# Editing a nanobody against UPF0758 protein ABC2615

The starting design is a 121-residue nanobody modelled against UPF0758 protein ABC2615 from Shouchella clausii.

Target sequence: MTLLIRDVPQTERPRERFIREGAKALSNQEIVAILLRTGTKQSSALHVASTLLSQFPTLAMFSEAPLEEIQKVPGIGMAKAIELSAAIELGRRIQRETKLVRPVISSPEDAAELVSEDMRGLQQEHFVALYLNTKNHVIKQKTLFIGSLNASIVHPREVFKEALQSSSASVICLHNHPSGDPSPSPEDISVTKRLRQAGAILGIELLDHIIVGDGCFISLKERGFFATIS

Starting binder: EVQLVESGGGLVQPGGSLRLSCAASGFTYNILALGWFRQAPGQEREFVAAIRLRRGTTDYSDSAEGRFTISRDNAKNTVYLQMNSLKPEDTGVYFCARGTRSGRYGTYSVWGQGTQVTVSS

Computed backbone of the complex, before any changes:
Amino acid sequence: MTLLIRDVPQTERPRERFIREGAKALSNQEIVAILLRTGTKQSSALHVASTLLSQFPTLAMFSEAPLEEIQKVPGIGMAKAIELSAAIELGRRIQRETKLVRPVISSPEDAAELVSEDMRGLQQEHFVALYLNTKNHVIKQKTLFIGSLNASIVHPREVFKEALQSSSASVICLHNHPSGDPSPSPEDISVTKRLRQAGAILGIELLDHIIVGDGCFISLKERGFFATIS
Amino acid sequence: EVQLVESGGGLVQPGGSLRLSCAASGFTYNILALGWFRQAPGQEREFVAAIRLRRGTTDYSDSAEGRFTISRDNAKNTVYLQMNSLKPEDTGVYFCARGTRSGRYGTYSVWGQGTQVTVSS
């Protein structure tokens, strides 16, 4: 006897999305669902994760929740509550360790290496800024834009507001090409010129714009695109 | 198109030496890291050694440490693996690969075709 079970349209499973798109593509509830592993007879792990996160207005509040509060969510017993709390604590320890050792950027390849693993396999261009102090220590790394990069999307206001808020001395910008080929487009050059001009006015120098491919990179400063405008 | 071409493999007696080469071509940009991997029949590919091309920083597997030396010649776009004190366990196909960072935990994406190394008494 053959019973044909018609496939229910598969919602994207968080673990499968993690493999295909990376951790950064996932929502907070998807990440929590992966940590929970399973749901209940009545609720998927994703639904349990959504319920849990809805109990806490911010991730900061969730991160401080006692085991008792976490367990109040149906589908979360002691074992799952401990697993969530352990993951949060590991994250805190990683954060503390990172703050004690700030990466130092002394060359374009230092910057490229810092971001290249995270950028591998991304299906869209991601524009990332590294904010540096006067000793060239990275004090902040932030993804500012995702998608086809051009001058109207990569606006100096967004790049430099983060620099002002963190009292940065300088900025390095990077973005990936999903093709794996780091050759600059005319738009990449145009964006760089605009950001350099804004940085000069604000007194926060754009040190370089680095295009990241698959295991490779191009520094626009090394290629001479910074010399012709200064 | 990026191409990695390995050479220098062959048959050698235990205790012998071989020097593998990985010639890289088709590049107009900076490469972050090159690594050597090997694969014995019926086994998974394993890390051997890697080098950061601009810095020269190296990393080795435990089995390679002390016996193998990875080096570069940037003028020739070539990376070498000097293998000394070879053992039968070193037998396998050796692959050169381009990675996002050096070391065993780097992600390697562009691979050469491989060169056979056979160590037998």

Numbering runs sequentially along each chain, without an antibody scheme. Structures and outcomes alike come from computation, not experiment.

In the binder's CDR1, N30 and L32 pair backbone to backbone with target F217 and G215, while Y29 rests against target P182, C216 and I218. CDR2 arginines form salt bridges with target E109, D110, E113 and E222. CDR3 reaches target S116, E117, R120 and D214. Each round edits the baseline, the best design so far.

## Round 1

Q: Is the R55K+R101F+S102R variant predicted to retain less affinity than the starting design?

A: No, it is predicted to hold more, and becomes the baseline. K55 keeps the salt bridge to target D110 and adds a backbone hydrogen bond with target E109. R102 takes over R101's contact with target E117, while F101 grazes target E113. No single edit can be credited.

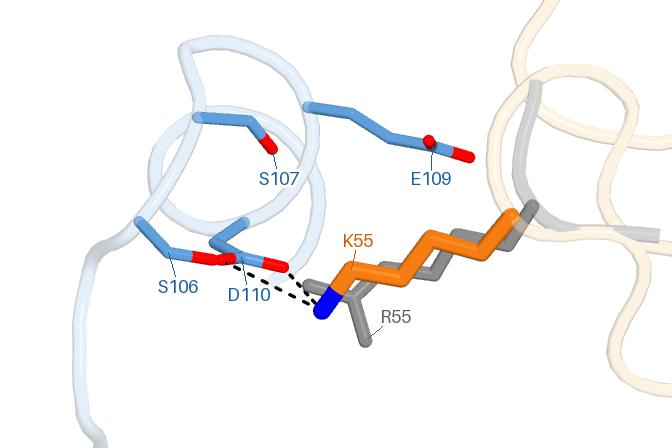
R55K near target S106, S107, E109 and D110, with the old side chain gray, the new orange and the target blue. Here and below, any dashes link polar atoms that lie close in one sampled model; the text follows the consensus of the predictions, so the two can differ.

## Round 2

Q: Verdict on N30H?

A: Neutral in the prediction, so the baseline stays. Histidine keeps the backbone pairing with target F217 but trades asparagine's additional hydrogen bond there for one to target E222, possibly an even exchange. The pose shifts, rearranging CDR2's salt bridges.

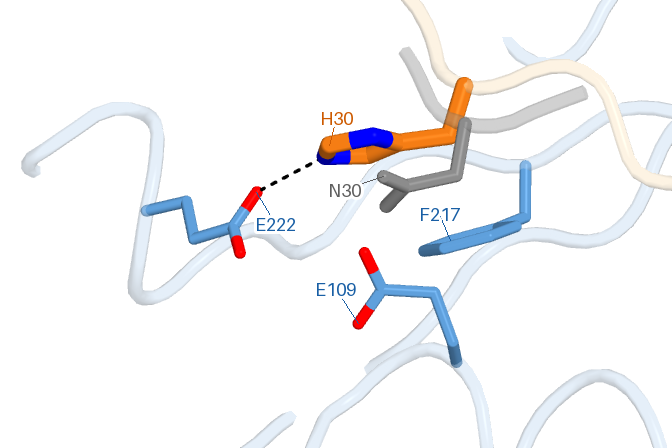
N30H near target E109, F217 and E222, with the old binder overlaid on the new pose.

## Round 3

Q: What happens to affinity when N30V+L32K+T100Q is introduced?

A: Predicted affinity falls sharply, and no reliable pose emerges. The original residues meet target F217, G215, S116 and E117. Putting a charge in leucine's hydrophobic spot could be costly, but the edits cannot be separated.

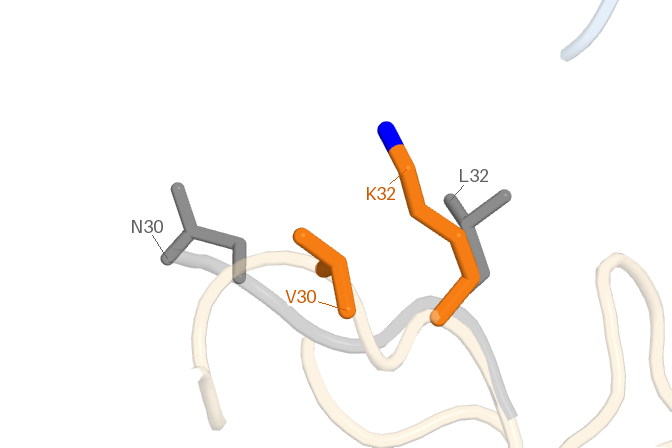
L32K and N30V, with the old binder overlaid on the new pose.

## Round 4

Q: Would L32I+T107V be a gain or a loss for binding?

A: A predicted loss. I32 keeps leucine's contacts and adds target E113 and C216. V107 still touches target R120 but lacks the hydroxyl for threonine's hydrogen bond to target E117. Either edit may contribute.

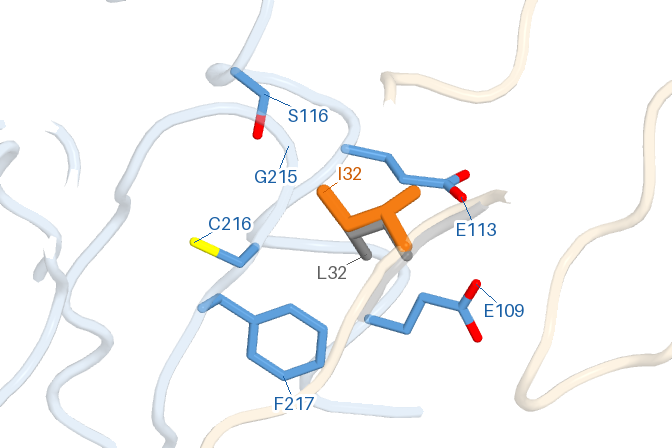
L32I near target E113, G215, C216 and F217, with the old binder overlaid on the new pose.

## Round 5

Q: Could you say whether N30F is favourable for binding?

A: It is predicted to be unfavourable. Backbone pairing and packing with target F217 survive, but the side-chain hydrogen bond disappears. Since histidine is tolerated, this position seems to prefer a hydrogen-bonding group.

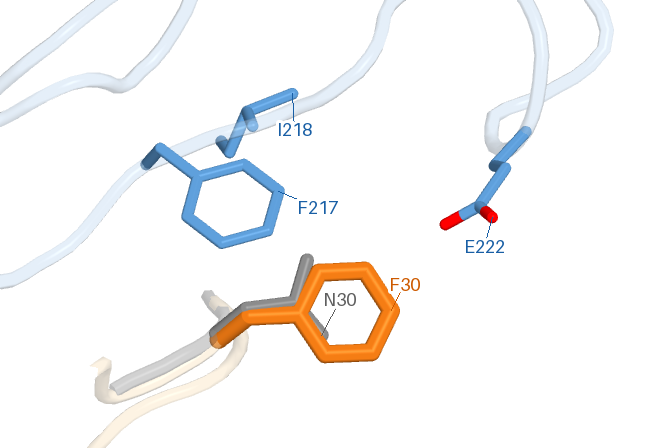
N30F near target F217, I218 and E222.

## Round 6

Q: Does the T28D+L32H+K55Y variant retain less affinity than the baseline?

A: Yes, far less is predicted, and its placement is uncertain. The replaced residues engage target R223, G215, F217, E109 and D110. Losing both a hydrophobic anchor and a positive charge beside acids may explain it.

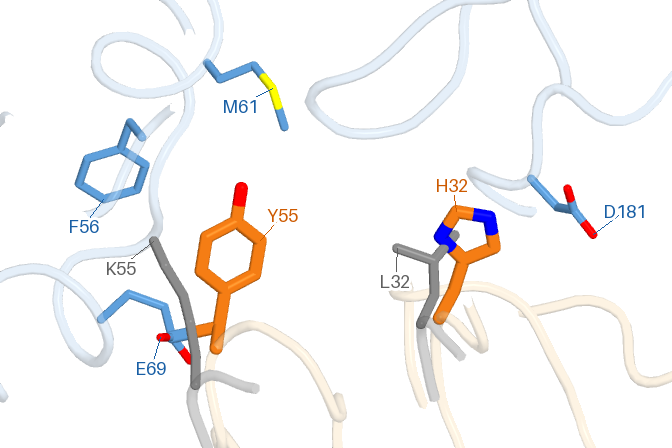
K55Y and L32H with target F56, M61, E69 and D181, the old binder overlaid on the new pose.

## Round 7

Q: Verdict on L32F+T58A+R102G?

A: Detrimental, as modelled. F32 extends to target A112, E113 and S116, while G102 gives up arginine's contact with target E117. Binder position 58 makes no lasting contact either way. Broader packing does not rescue the combination.

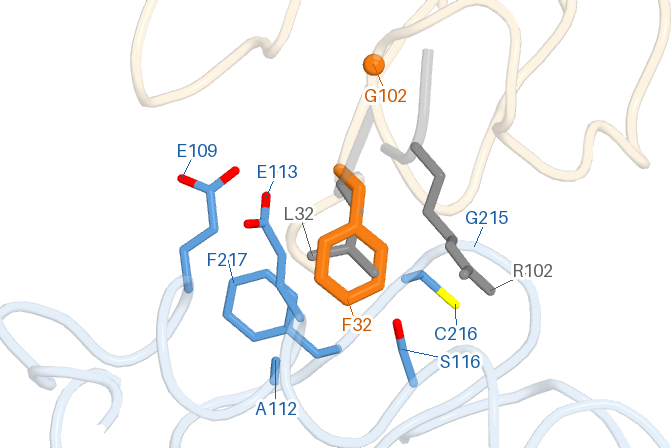
L32F and R102G with target A112, E113, S116 and F217.

## Round 8

Q: What happens to affinity with T107D?

A: Computed affinity falls. Aspartate gains a salt bridge with target R120, but replaces a hydrogen bond to target E117 with two neighbouring negative charges. That repulsion probably outweighs the bridge.

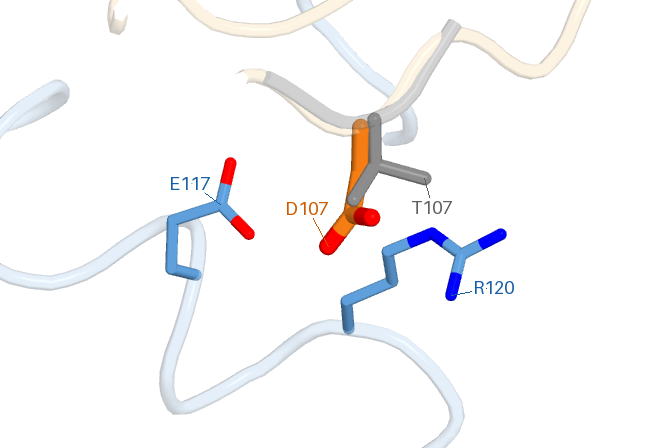
T107D beside target E117 and R120.

## Round 9

Q: Would N30W+I31A+K55V be a gain or a loss?

A: A large predicted loss, without a trustworthy pose. The edits replace the amide bonded to target F217, trim a side chain near target G215 and C216, and remove the charge paired with target D110. Their individual shares are unknown.

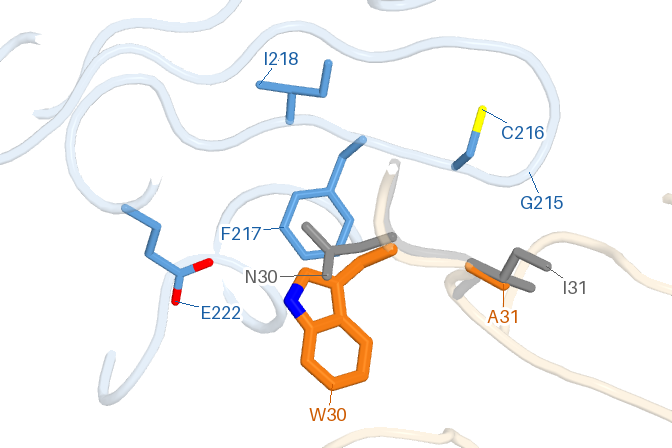
N30W and I31A near target G215, C216, F217, I218 and E222.

## Round 10

Q: Is Y29G a favourable change for binding?

A: Yes, the prediction is favourable, and G29 joins the baseline. Tyrosine's packing against target P182, C216 and I218 largely vanishes, and binder T28 loses its hydrogen bond to target R223. Binder L32, however, gains contact with target C216. Removing the ring may let CDR1 settle more comfortably.

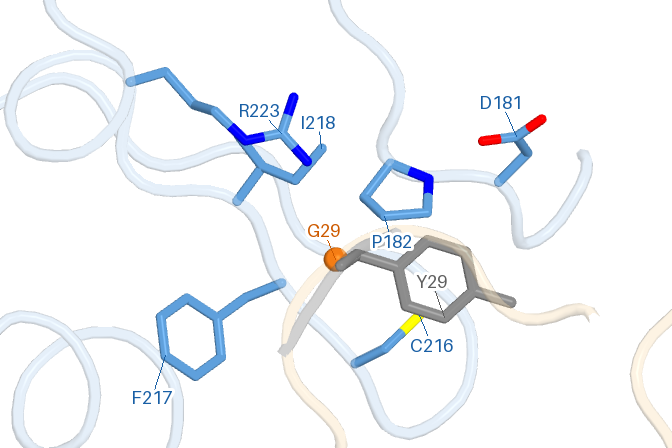
Y29G near target P182, C216, I218 and R223.

## Round 11

Q: Does the I31E variant retain less affinity than the baseline?

A: Yes, much less is expected. Both side chains merely brush target G215 and C216, yet binder N30 loses its side-chain bond to target F217, and binder L32 and T100 lose contact with target C216 and S116, respectively. Isoleucine may support the loop's shape.

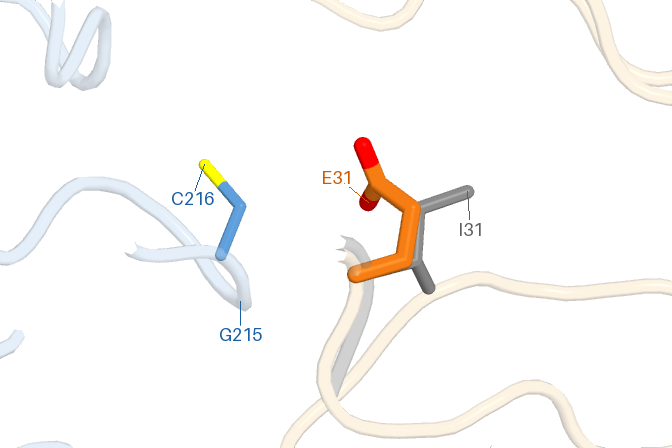
I31E beside target G215 and C216.

## Round 12

Q: Verdict on R54N+R98K+T100R?

A: Strongly detrimental in the prediction, with no dependable pose. In the baseline, R54 holds target F217 and E222, R98 bonds to the backbone of target D214, and T100 meets target S116 and E117. Disturbing them together plausibly removes too much support.

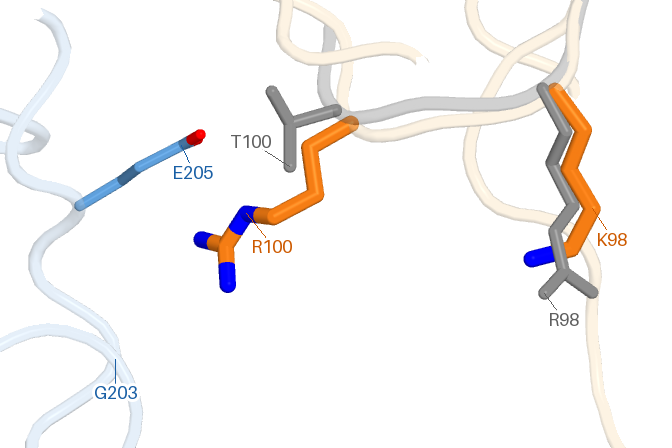
T100R and R98K with target G203 and E205, the old binder overlaid on the new pose.

## Round 13

Q: What happens to affinity when L32F is introduced alone?

A: Modelled affinity falls. The ring adds contacts with target A112, E113 and S116, but binder R52, K55 and T100 each lose a packing contact on that same helix. The extra bulk may displace useful neighbours.

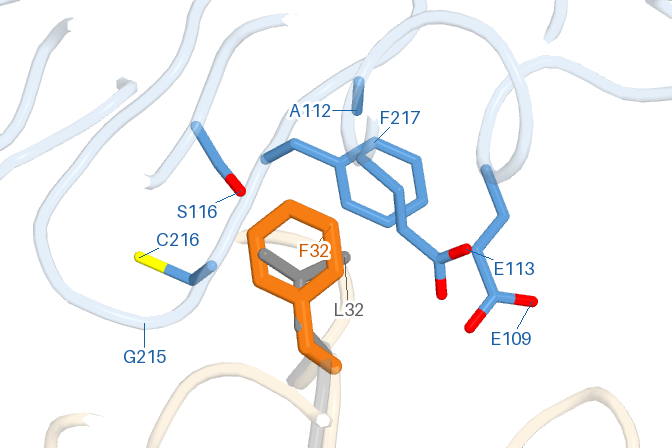
L32F among target A112, E113, S116, G215 and F217.

## Round 14

Q: Would L32I alone be a gain or a loss?

A: A computed loss. Isoleucine retains target G215, C216 and F217 and adds target E113, so the contacts do not explain it. Branching nearer the backbone may fit less well.

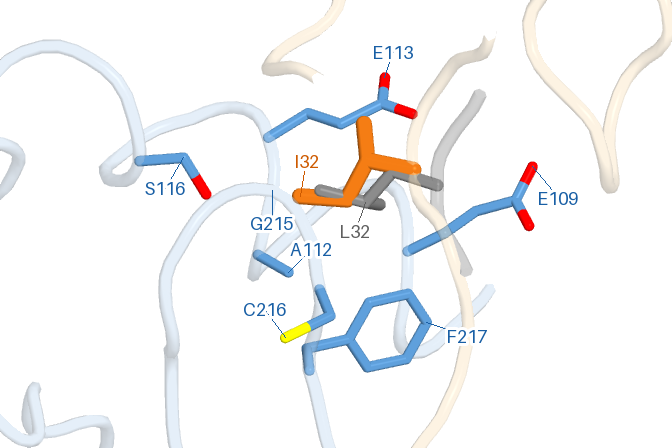
L32I among target E113, G215, C216 and F217.

## Round 15

Q: Could you say whether G103L+Y108W is favourable?

A: It is predicted to be favourable, and both edits enter the baseline. Neither position steadily touches the target, before or after. Binder R52 and R98 gain salt bridges with target E109 and D214, respectively, although binder T107 loses its bond to target E117. The benefit may be indirect, through CDR3's shape.

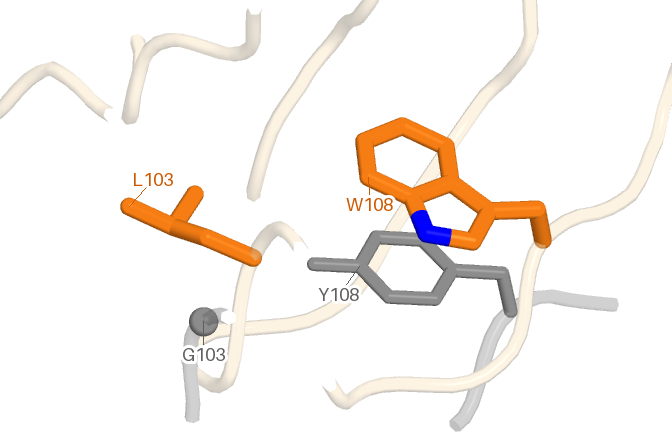
Y108W and G103L, with no target residue near enough to draw.

## Round 16

Q: Does the R54N variant retain less affinity than the baseline?

A: Yes, it is predicted to retain less. Arginine lies against target E109 and F217 and forms a salt bridge with target E222. Asparagine hydrogen-bonds to target E109 but loses the other partners, suggesting that reach and charge matter.

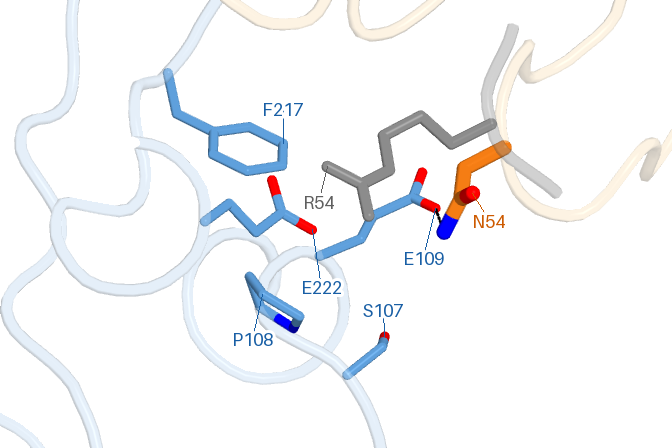
R54N near target E109, F217 and E222.

## Round 17

Q: Verdict on I31S?

A: Detrimental, by prediction. Like isoleucine, serine only skims target G215 and C216, but binder R98 loses its salt bridge to target D214 and its packing against target G215. This again suggests a structural role for I31.

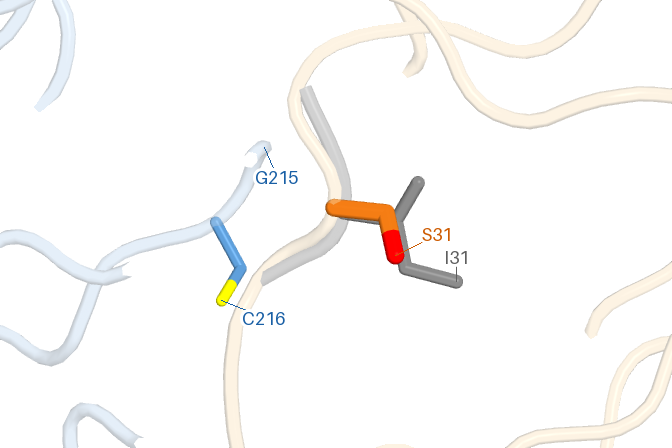
I31S beside target G215 and C216.

## Round 18

Q: What happens to affinity with G29M+R54W+R102K?

A: Predicted affinity falls steeply. M29 restores tyrosine's former contacts with target P182, C216 and I218. W54 keeps target E109 but loses target F217 and E222, while K102 still meets target E117. Earlier rounds cast suspicion on the first two edits, though neither is isolated.

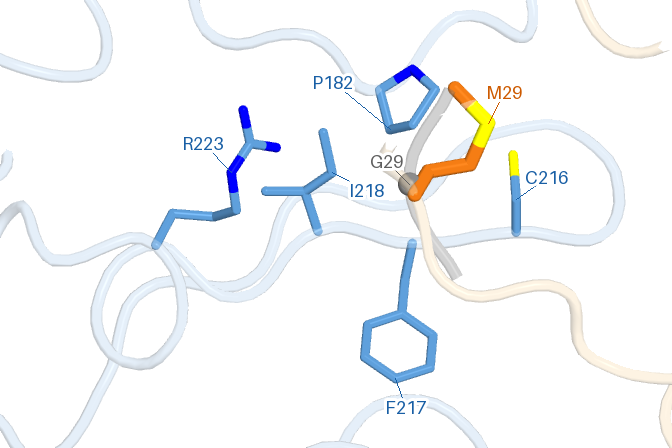
G29M near target P182, C216 and I218.

## The resulting design

The best design, from round 15, carries Y29G+R55K+R101F+S102R+G103L+Y108W. It is predicted to bind far better than the start, with a confidently modelled interface.

Final binder: EVQLVESGGGLVQPGGSLRLSCAASGFTGNILALGWFRQAPGQEREFVAAIRLRKGTTDYSDSAEGRFTISRDNAKNTVYLQMNSLKPEDTGVYFCARGTFRLRYGTWSVWGQGTQVTVSS

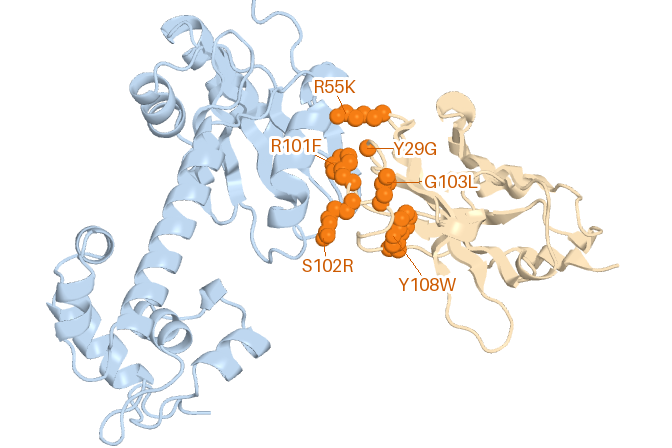
The final complex, with the target pale blue, the binder pale orange and the edited side chains as orange spheres.

## What this target wants

The predictions favour backbone pairing with target G215 and F217, supported by a hydrogen-bonding side chain at binder position 30, isoleucine at 31 and leucine at 32. Glycine is preferred to tyrosine at 29.

Around this core, the acidic surface suits positive side chains: binder R52, R54, K55 and R98 together engage target E109, D110, E113, D214 and E222. In the final model, binder F101 nestles between the target's E109–S116 helix and F217, and binder R102 meets target E117. Binder L103 and W108 are favoured as a pair, apparently acting indirectly.

The predictions argue against phenylalanine at binder position 30, polar replacements at 31, bulkier or beta-branched residues at 32, losing arginine at 54, and an acid at 107.